# Editing a nanobody against a nucleotidyl transferase domain protein

Our target was a polymerase nucleotidyl transferase domain-containing protein from Eubacteriales, possibly a single domain of it. Its site combined a helical surface with neighbouring loops and a strand.

Target sequence: MPQTSNRVNEIVRQYLSALSQNGVPIQAAYLFGSQAKGTAGPYSDIDLIVISKAFKDMPQWRRWEILGDALAEVMEPIEVRGYTPEEIDQAQKQRAGFLYEILSGPETVEYRL

Starting nanobody: QVQLQESGGGLVAAGGSLRLSCAASGNTFGISVMGWYRQAPGKERELVASIAYSGRTYYADSVKGRFTISRDNAKNTVYLAMASLKPEDTAVYYCAALVFFFSPDDDFPGKPVAYWGQGTQVTVSS

Predicted structure:
Amino acid sequence: MPQTSNRVNEIVRQYLSALSQNGVPIQAAYLFGSQAKGTAGPYSDIDLIVISKAFKDMPQWRRWEILGDALAEVMEPIEVRGYTPEEIDQAQKQRAGFLYEILSGPETVEYRL
Amino acid sequence: QVQLQESGGGLVAAGGSLRLSCAASGNTFGISVMGWYRQAPGKERELVASIAYSGRTYYADSVKGRFTISRDNAKNTVYLAMASLKPEDTAVYYCAALVFFFSPDDDFPGKPVAYWGQGTQVTVSS
Repeated sequence: MPQTSNRVNEIVRQYLSALSQNGVPIQAAYLFGSQAKGTAGPYSDIDLIVISKAFKDMPQWRRWEILGDALAEVMEPIEVRGYTPEEIDQAQKQRAGFLYEILSGPETVEYRL
Repeated sequence: QVQLQESGGGLVAAGGSLRLSCAASGNTFGISVMGWYRQAPGKERELVASIAYSGRTYYADSVKGRFTISRDNAKNTVYLAMASLKPEDTAVYYCAALVFFFSPDDDFPGKPVAYWGQGTQVTVSS
């Protein structure tokens, strides 16, 4: 199993805590990409998916605003995307596409607060 | 494609005040968060304060109550008002910005890109 650095884990947990403090309950989060695979160089990006019921009936631009605002807590260039639990369930049922590949990936790292 | 210009550093006696400024230029659309890091000799760089476009702020515990960050979104400028300065505040202070590059054809803004200033020295004499 690829290993995620302690630095990256601390950044992700701090970011998720900031979201929670801003009223975005975290059902789950997933780290993927080079950081999850252990192939990251020292300046590689952090790729994150956040699952929250708070995104229900929320357009993508509003989700981006909320997710970006919380970056003030860590000031790290996190590529973060937000989904509802229902959107995750739909992707699981379809067994295809971006979300499904991330959720089923053996190197994908799950976070819970 | 974004340049950050810092100013306002210098030498000040303990208990004194300084105000740092950082102006962003270039493709400044999409600046989301601006902030200040500092690095003292032999220490790792640490986040001091940051402010989101929305006005939400963050402060390191070591500076809460003494430092105030603010921004002028029309000028793309961030300010750090530093009061009650202590010798341990001595460091090179770096301005930083996180910038989203949004395309109308994208469902997501993509990865934010971090930009850094050249740093300005703050020295607090005991």

Numbering runs sequentially along each chain, without an antibody scheme. The target offered hydrophobic Trp64, Leu71 and Met75, bordered by acidic Asp45, Asp69, Glu73 and Glu79.

Every structure and outcome here was computed, and none was confirmed by experiment. Each trial edited the parent sequence, meaning the best nanobody so far.

## Trial 1: Val33Ile, Phe108Tyr and Ala114Leu

With Val33Ile in CDR1 and Phe108Tyr and Ala114Leu in CDR3, the nanobody was predicted to bind more readily. Tyr108 kept the old ring's contacts with target Gln60 and Arg81, reached Trp64, and added hydrogen bonds to Gln60 and the Gly82 backbone. Ile33 retained valine's partners, and Leu114 only grazed the target. The new hydroxyl plausibly helped, though no edit was isolated. All three were carried forward.

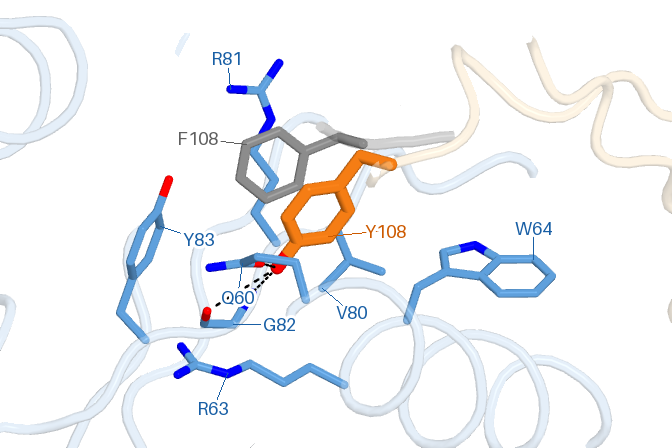
Phe108Tyr beside target Gln60, Trp64, Arg81 and Gly82, with the old side chain gray, the new one orange and target residues blue. These views use one predicted model apiece and draw its polar contacts as dashes; only those that persist from model to model count as bonds in the text.

## Trial 2: Ile33Met, Ser54Lys and Tyr58Lys

Next came Ile33Met, with Ser54Lys and Tyr58Lys in CDR2, and predicted binding was greatly diminished. Ser54 had hydrogen-bonded to target Asp69, and Tyr58 had rested against Glu73. Lysines might seem suited to those acids, but the variant could not be placed reliably, leaving no new contacts to explain the loss. The parent sequence stayed.

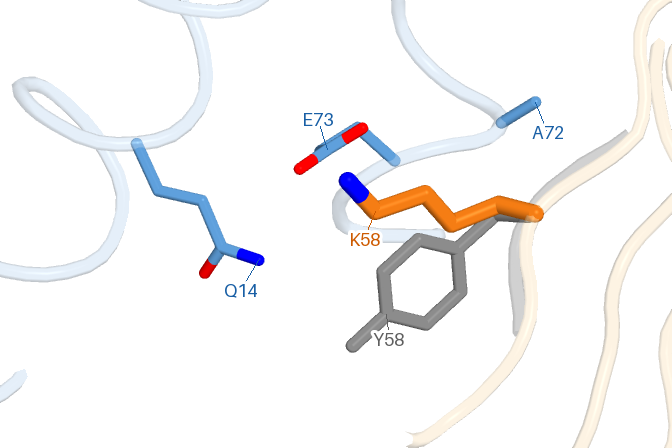
Tyr58Lys, overlaid on the parent's pose, near target Ala72 and Glu73.

## Trial 3: Phe100Asp and Tyr108Phe

The variant carrying Phe100Asp and Tyr108Phe in CDR3 was modelled as associating less readily than the parent sequence, and was dropped. Phe100 had covered target Trp64 and Leu71, a greasy surface where aspartate found no lasting contact. Phe108 lost tyrosine's hydrogen bonds and touched only target Arg81. Either loss could have mattered.

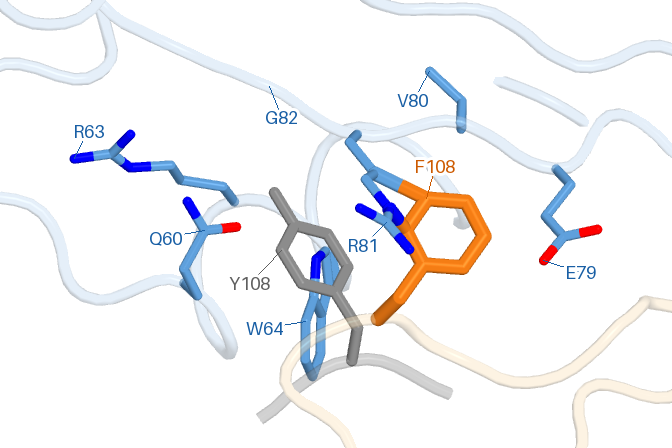
Tyr108Phe among target Gln60, Trp64, Arg81 and Gly82.

## Trial 4: Leu98Thr

Following Leu98Thr in CDR3, the target was expected to be bound far worse. Leucine had nestled against target Leu71, Met75, Glu76 and Pro77, while the variant had no dependable pose. Threonine was probably too short and polar for this patch, and leucine stayed.

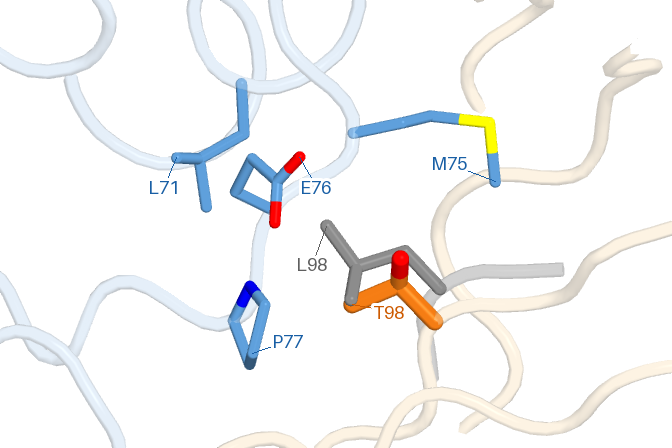
Leu98Thr beside target Leu71, Met75, Glu76 and Pro77.

## Trial 5: Ile33Val and Leu114Asp

Modelled together, Ile33Val and Leu114Asp appeared to impair binding severely and were discarded. Val33 still met target Leu71, Ala72 and Met75, but Asp114 lost leucine's light touch on Met75 and Pro77. Binder Arg56 also stopped packing against target Asp69. A charge beside nonpolar residues may have been costly, though its effect was not separated.

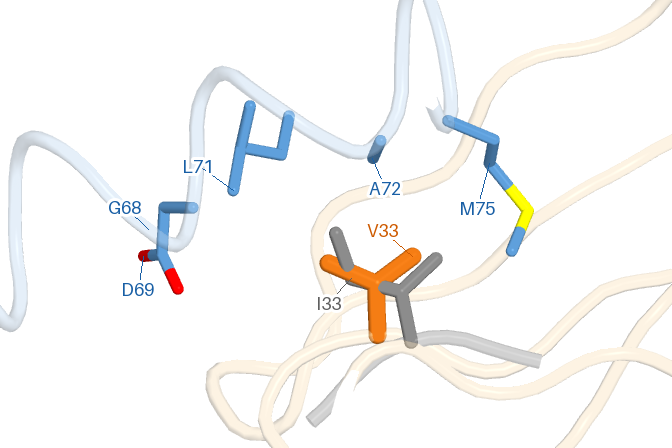
Ile33Val facing target Leu71, Ala72 and Met75.

## Trial 6: Met34Asp, Ser50Leu and Lys111Arg

Given Met34Asp, Ser50Leu and Lys111Arg, one in each CDR, the nanobody was predicted to bind less readily. Arg111 kept the salt bridge to target Asp45 and added others to Asp47 and Glu79. However, Leu50 lost serine's hydrogen bond to the target's Ala72 backbone, and framework Tyr37 lost its bond to the Met75 backbone. Position 34 usually faces a nanobody's core, where aspartate could be disruptive. None was kept.

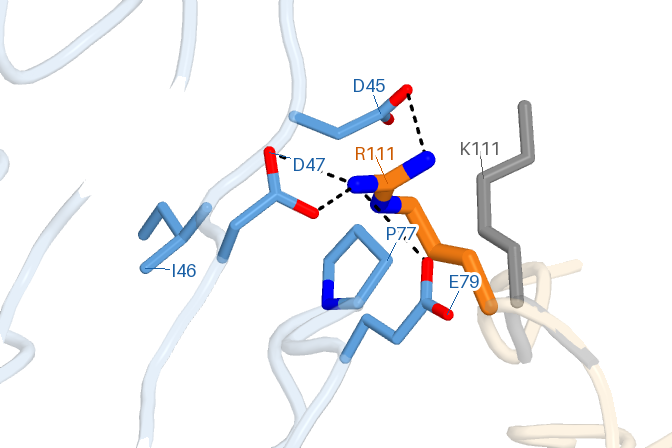
Lys111Arg near target Asp45, Asp47 and Glu79.

## Trial 7: Gly110Lys

Here Gly110Lys in CDR3 was examined, and computed binding was essentially unaffected. Neither residue made steady contact with the target, and the parent sequence stood.

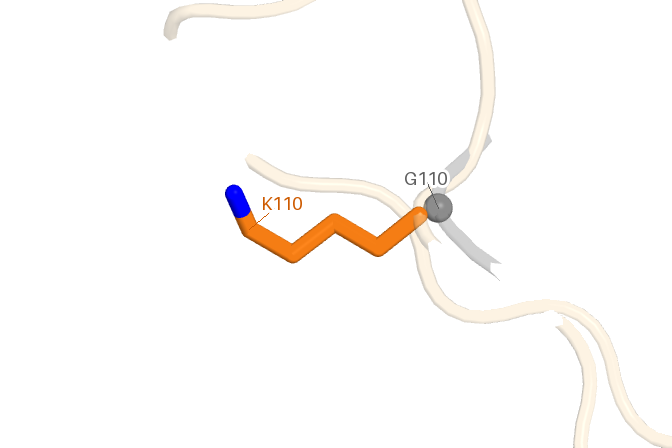
Gly110Lys, with no target residue close enough to draw.

## Trial 8: Gly110Lys and Lys111Glu

The variant pairing Gly110Lys with Lys111Glu was predicted to associate more readily than the parent sequence. Position 111 traded its salt bridge with target Asp45 for a backbone hydrogen bond to Glu79. Binder Lys110 now leaned on Glu79 too, and binder Pro112 reached Asp45. Since Gly110Lys alone had been neutral, Lys111Glu made the difference in this pairing, perhaps by resettling the loop. Both were carried forward.

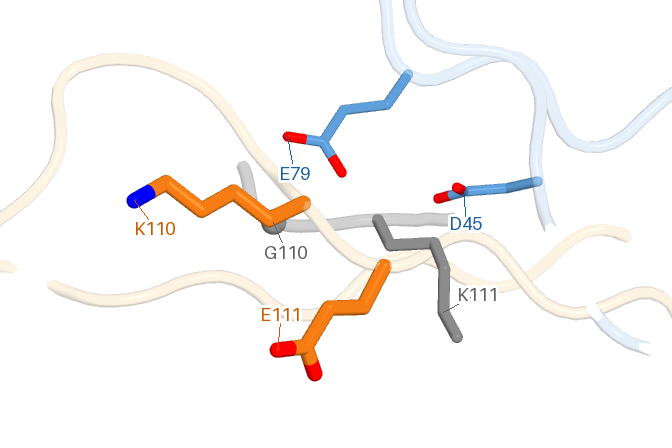
Gly110Lys and Lys111Glu with target Asp45 and Glu79.

## Trial 9: Leu98Trp, Asp107Pro and Tyr108Phe

After Leu98Trp, Asp107Pro and Tyr108Phe, all in CDR3, far worse binding was expected, and the edits were dropped. Leu98 had touched target Leu71, Glu76 and Pro77, Asp107 had met Gln60, and Tyr108 had hydrogen-bonded to Arg81. No trustworthy pose emerged, so excess bulk, a stiffened loop and the missing hydroxyl remained only possibilities.

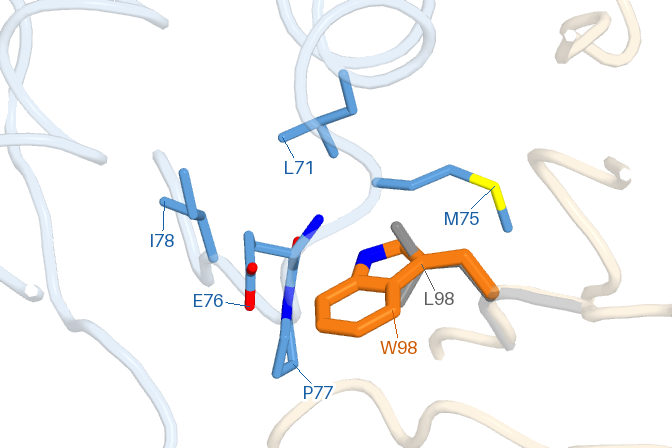
Leu98Trp, overlaid on the parent's pose, beside target Leu71, Met75 and Pro77.

## Trial 10: Pro112Val

When Pro112Val in CDR3 was modelled, it appeared to enhance binding, and it was kept. Valine retained proline's contacts with target Pro77 and Glu79 but released Asp45 and Ile78, and binder Tyr108 and Glu111 lost hydrogen bonds to Arg81 and Glu79. In exchange, binder Arg56 and Asp106 formed salt bridges with target Asp69 and Arg81, respectively, and Phe100 reached target Gly68. Removing proline's constraint may have improved the wider fit.

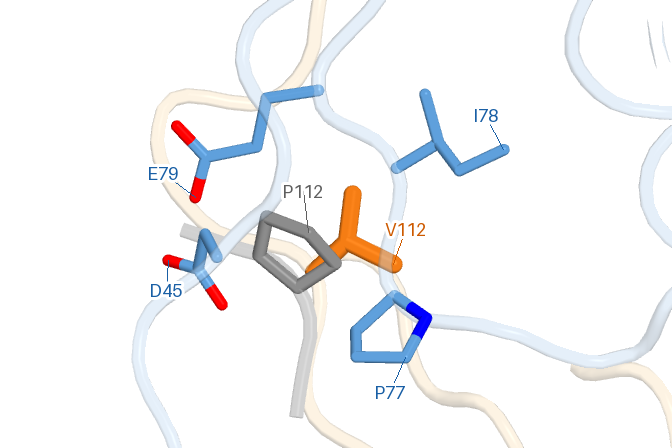
Pro112Val near target Asp45, Pro77, Ile78 and Glu79.

## Trial 11: Ser54Asn and Arg56Lys

With Ser54Asn and Arg56Lys in CDR2, the nanobody was predicted to bind about as before. Yet serine's hydrogen bond to target Asp69 vanished, as did arginine's salt bridges to Asp69 and Glu73. The contacts did not explain this tolerance. The parent sequence was retained.

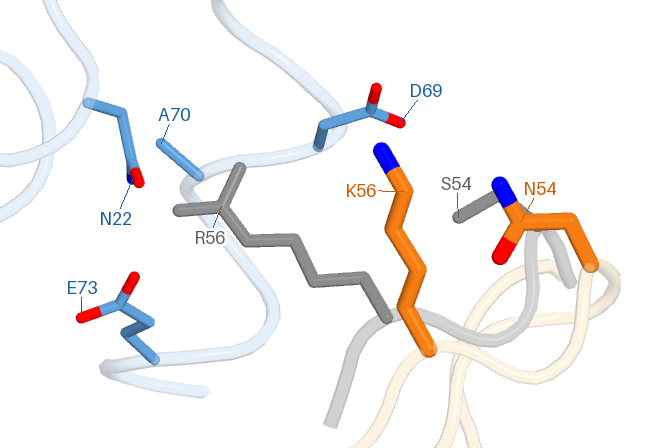
Ser54Asn and Arg56Lys near target Asn22, Asp69 and Glu73.

## Trial 12: Pro109Leu

This trial examined Pro109Leu in CDR3, which sharply diminished predicted binding and was discarded. Proline had lain against target Trp64, whereas leucine met Glu79 and made a backbone hydrogen bond to Arg81. Binder Leu98 lost target Leu71, and binder Asp106 lost its salt bridge. This proline probably held the loop in a useful shape.

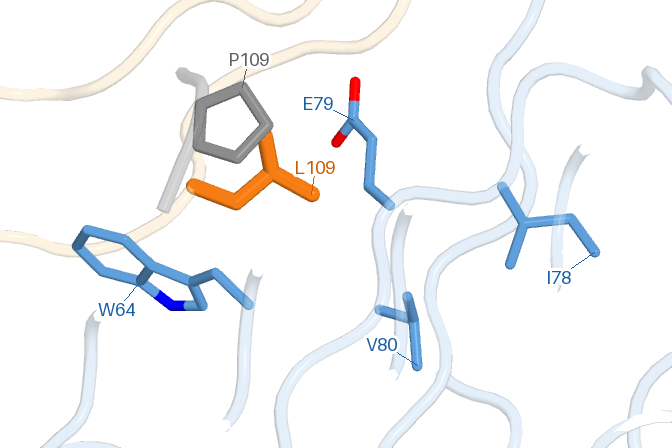
Pro109Leu with target Trp64, Glu79 and Val80.

## Trial 13: Ile33Met, Tyr108Gln and Glu111Lys

The variant combining Ile33Met, Tyr108Gln and Glu111Lys was computed to associate far less readily than the parent sequence. Of tyrosine's broad network, Gln108 kept only target Arg81. Met33 held isoleucine's partners and added target Asp69, while Lys111 merely brushed Asp45 and Glu79. Losing the tyrosine was a plausible but unisolated cause, and none was kept.

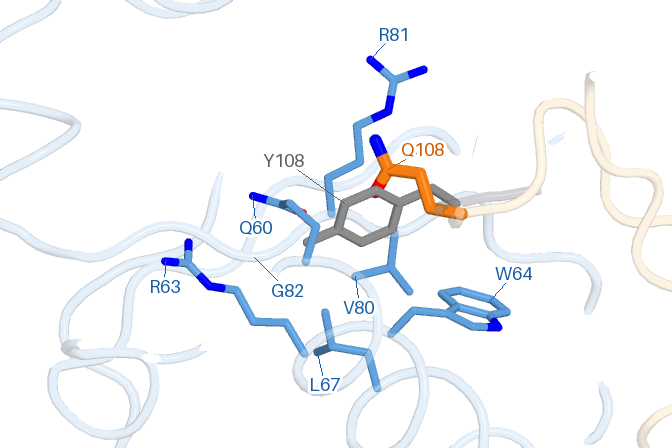
Tyr108Gln among target Gln60, Trp64, Val80 and Arg81.

## Trial 14: Arg56Lys and Tyr108Phe

Following Arg56Lys and Tyr108Phe, the target was expected to be bound far worse, and both were dropped. Lys56 exchanged arginine's salt bridges for a hydrogen bond to target Asn22. Phe108 lost the bonds to target Gln60 and Gly82, along with packing against Trp64 and Val80. Because Arg56Lys had been tolerated alongside Ser54Asn, suspicion fell on the missing hydroxyl.

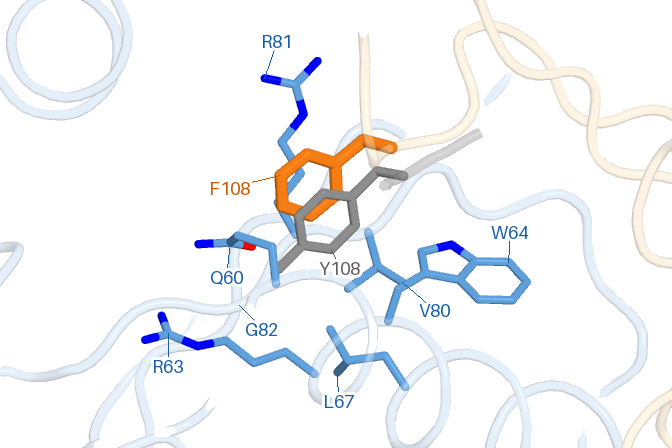
Tyr108Phe beside target Gln60, Trp64, Arg81 and Gly82.

## Trial 15: Ala96Ile, Phe102Leu and Glu111Asn

Modelled together in CDR3, Ala96Ile, Phe102Leu and Glu111Asn appeared to impair binding greatly. Leu102 lost the ring's contact with target Trp64. Ile96 pressed against target Met75 while binder Tyr37 lost its hold there, suggesting crowding. Asn111 remained peripheral. The blame could not be divided, and the parent sequence stayed.

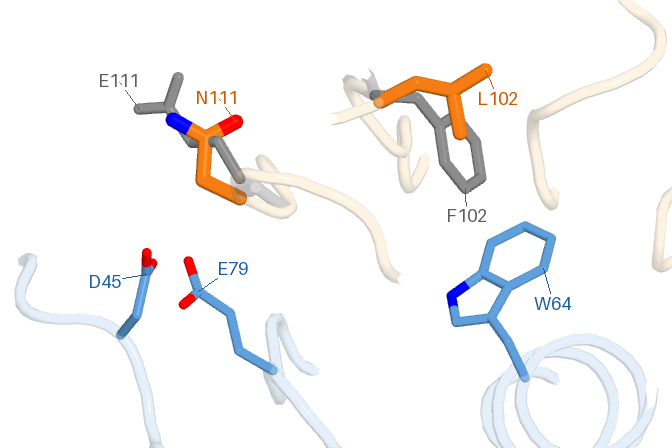
Glu111Asn and Phe102Leu with target Asp45, Trp64 and Glu79.

## Trial 16: Tyr58Leu

Carrying Tyr58Leu, the nanobody was predicted to bind much as before. Leucine rested against target Glu73 as tyrosine had, suggesting that this contact needed no aromatic ring. The edit was not carried forward.

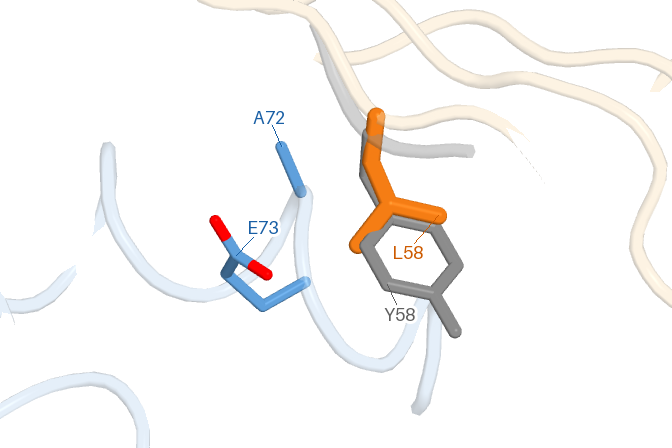
Tyr58Leu beside target Ala72 and Glu73.

## The final design and what this target wants

The best design came from trial 10 and carried Val33Ile, Phe108Tyr, Gly110Lys, Lys111Glu, Pro112Val and Ala114Leu. Its interface was confidently modelled, and its predicted binding far exceeded that of the start.

Final sequence: QVQLQESGGGLVAAGGSLRLSCAASGNTFGISIMGWYRQAPGKERELVASIAYSGRTYYADSVKGRFTISRDNAKNTVYLAMASLKPEDTAVYYCAALVFFFSPDDDYPKEVVLYWGQGTQVTVSS

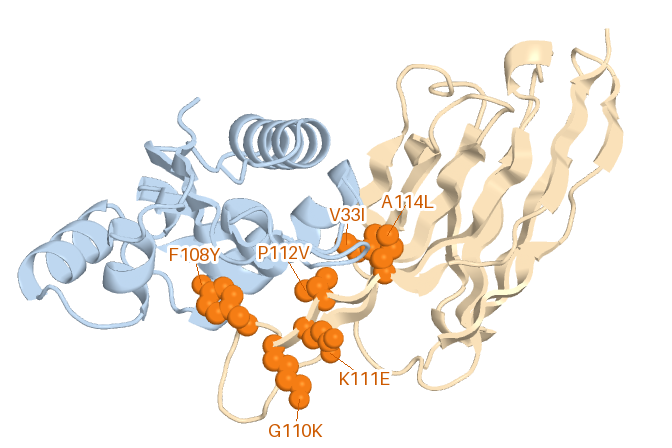
The final complex, with the target pale blue, the binder pale orange and side chains that differ from the start as orange spheres.

The predictions favored hydrophobic cover for target Leu71, Met75 and Pro77, supplied by binder Ile33, Leu47, Leu114 and notably Leu98, with Tyr37 and Ser50 bonding to the nearby target backbone. Around target Trp64, they favored aromatic rings at binder positions 100 and 102, proline at 109, and a tyrosine at 108 able both to pack and to hydrogen-bond. Further along CDR3, they preferred Lys110 paired with Glu111, and valine over proline at 112.

Binder positions 54, 56 and 58 tolerated moderate edits, and extra salt bridges were no guarantee of improvement. The predictions argued against threonine at 98 and leucine at 109 and, on evidence from combined edits, against replacing Tyr108, adding bulk at 96 or 98, or putting aspartate beside the target's hydrophobic surface.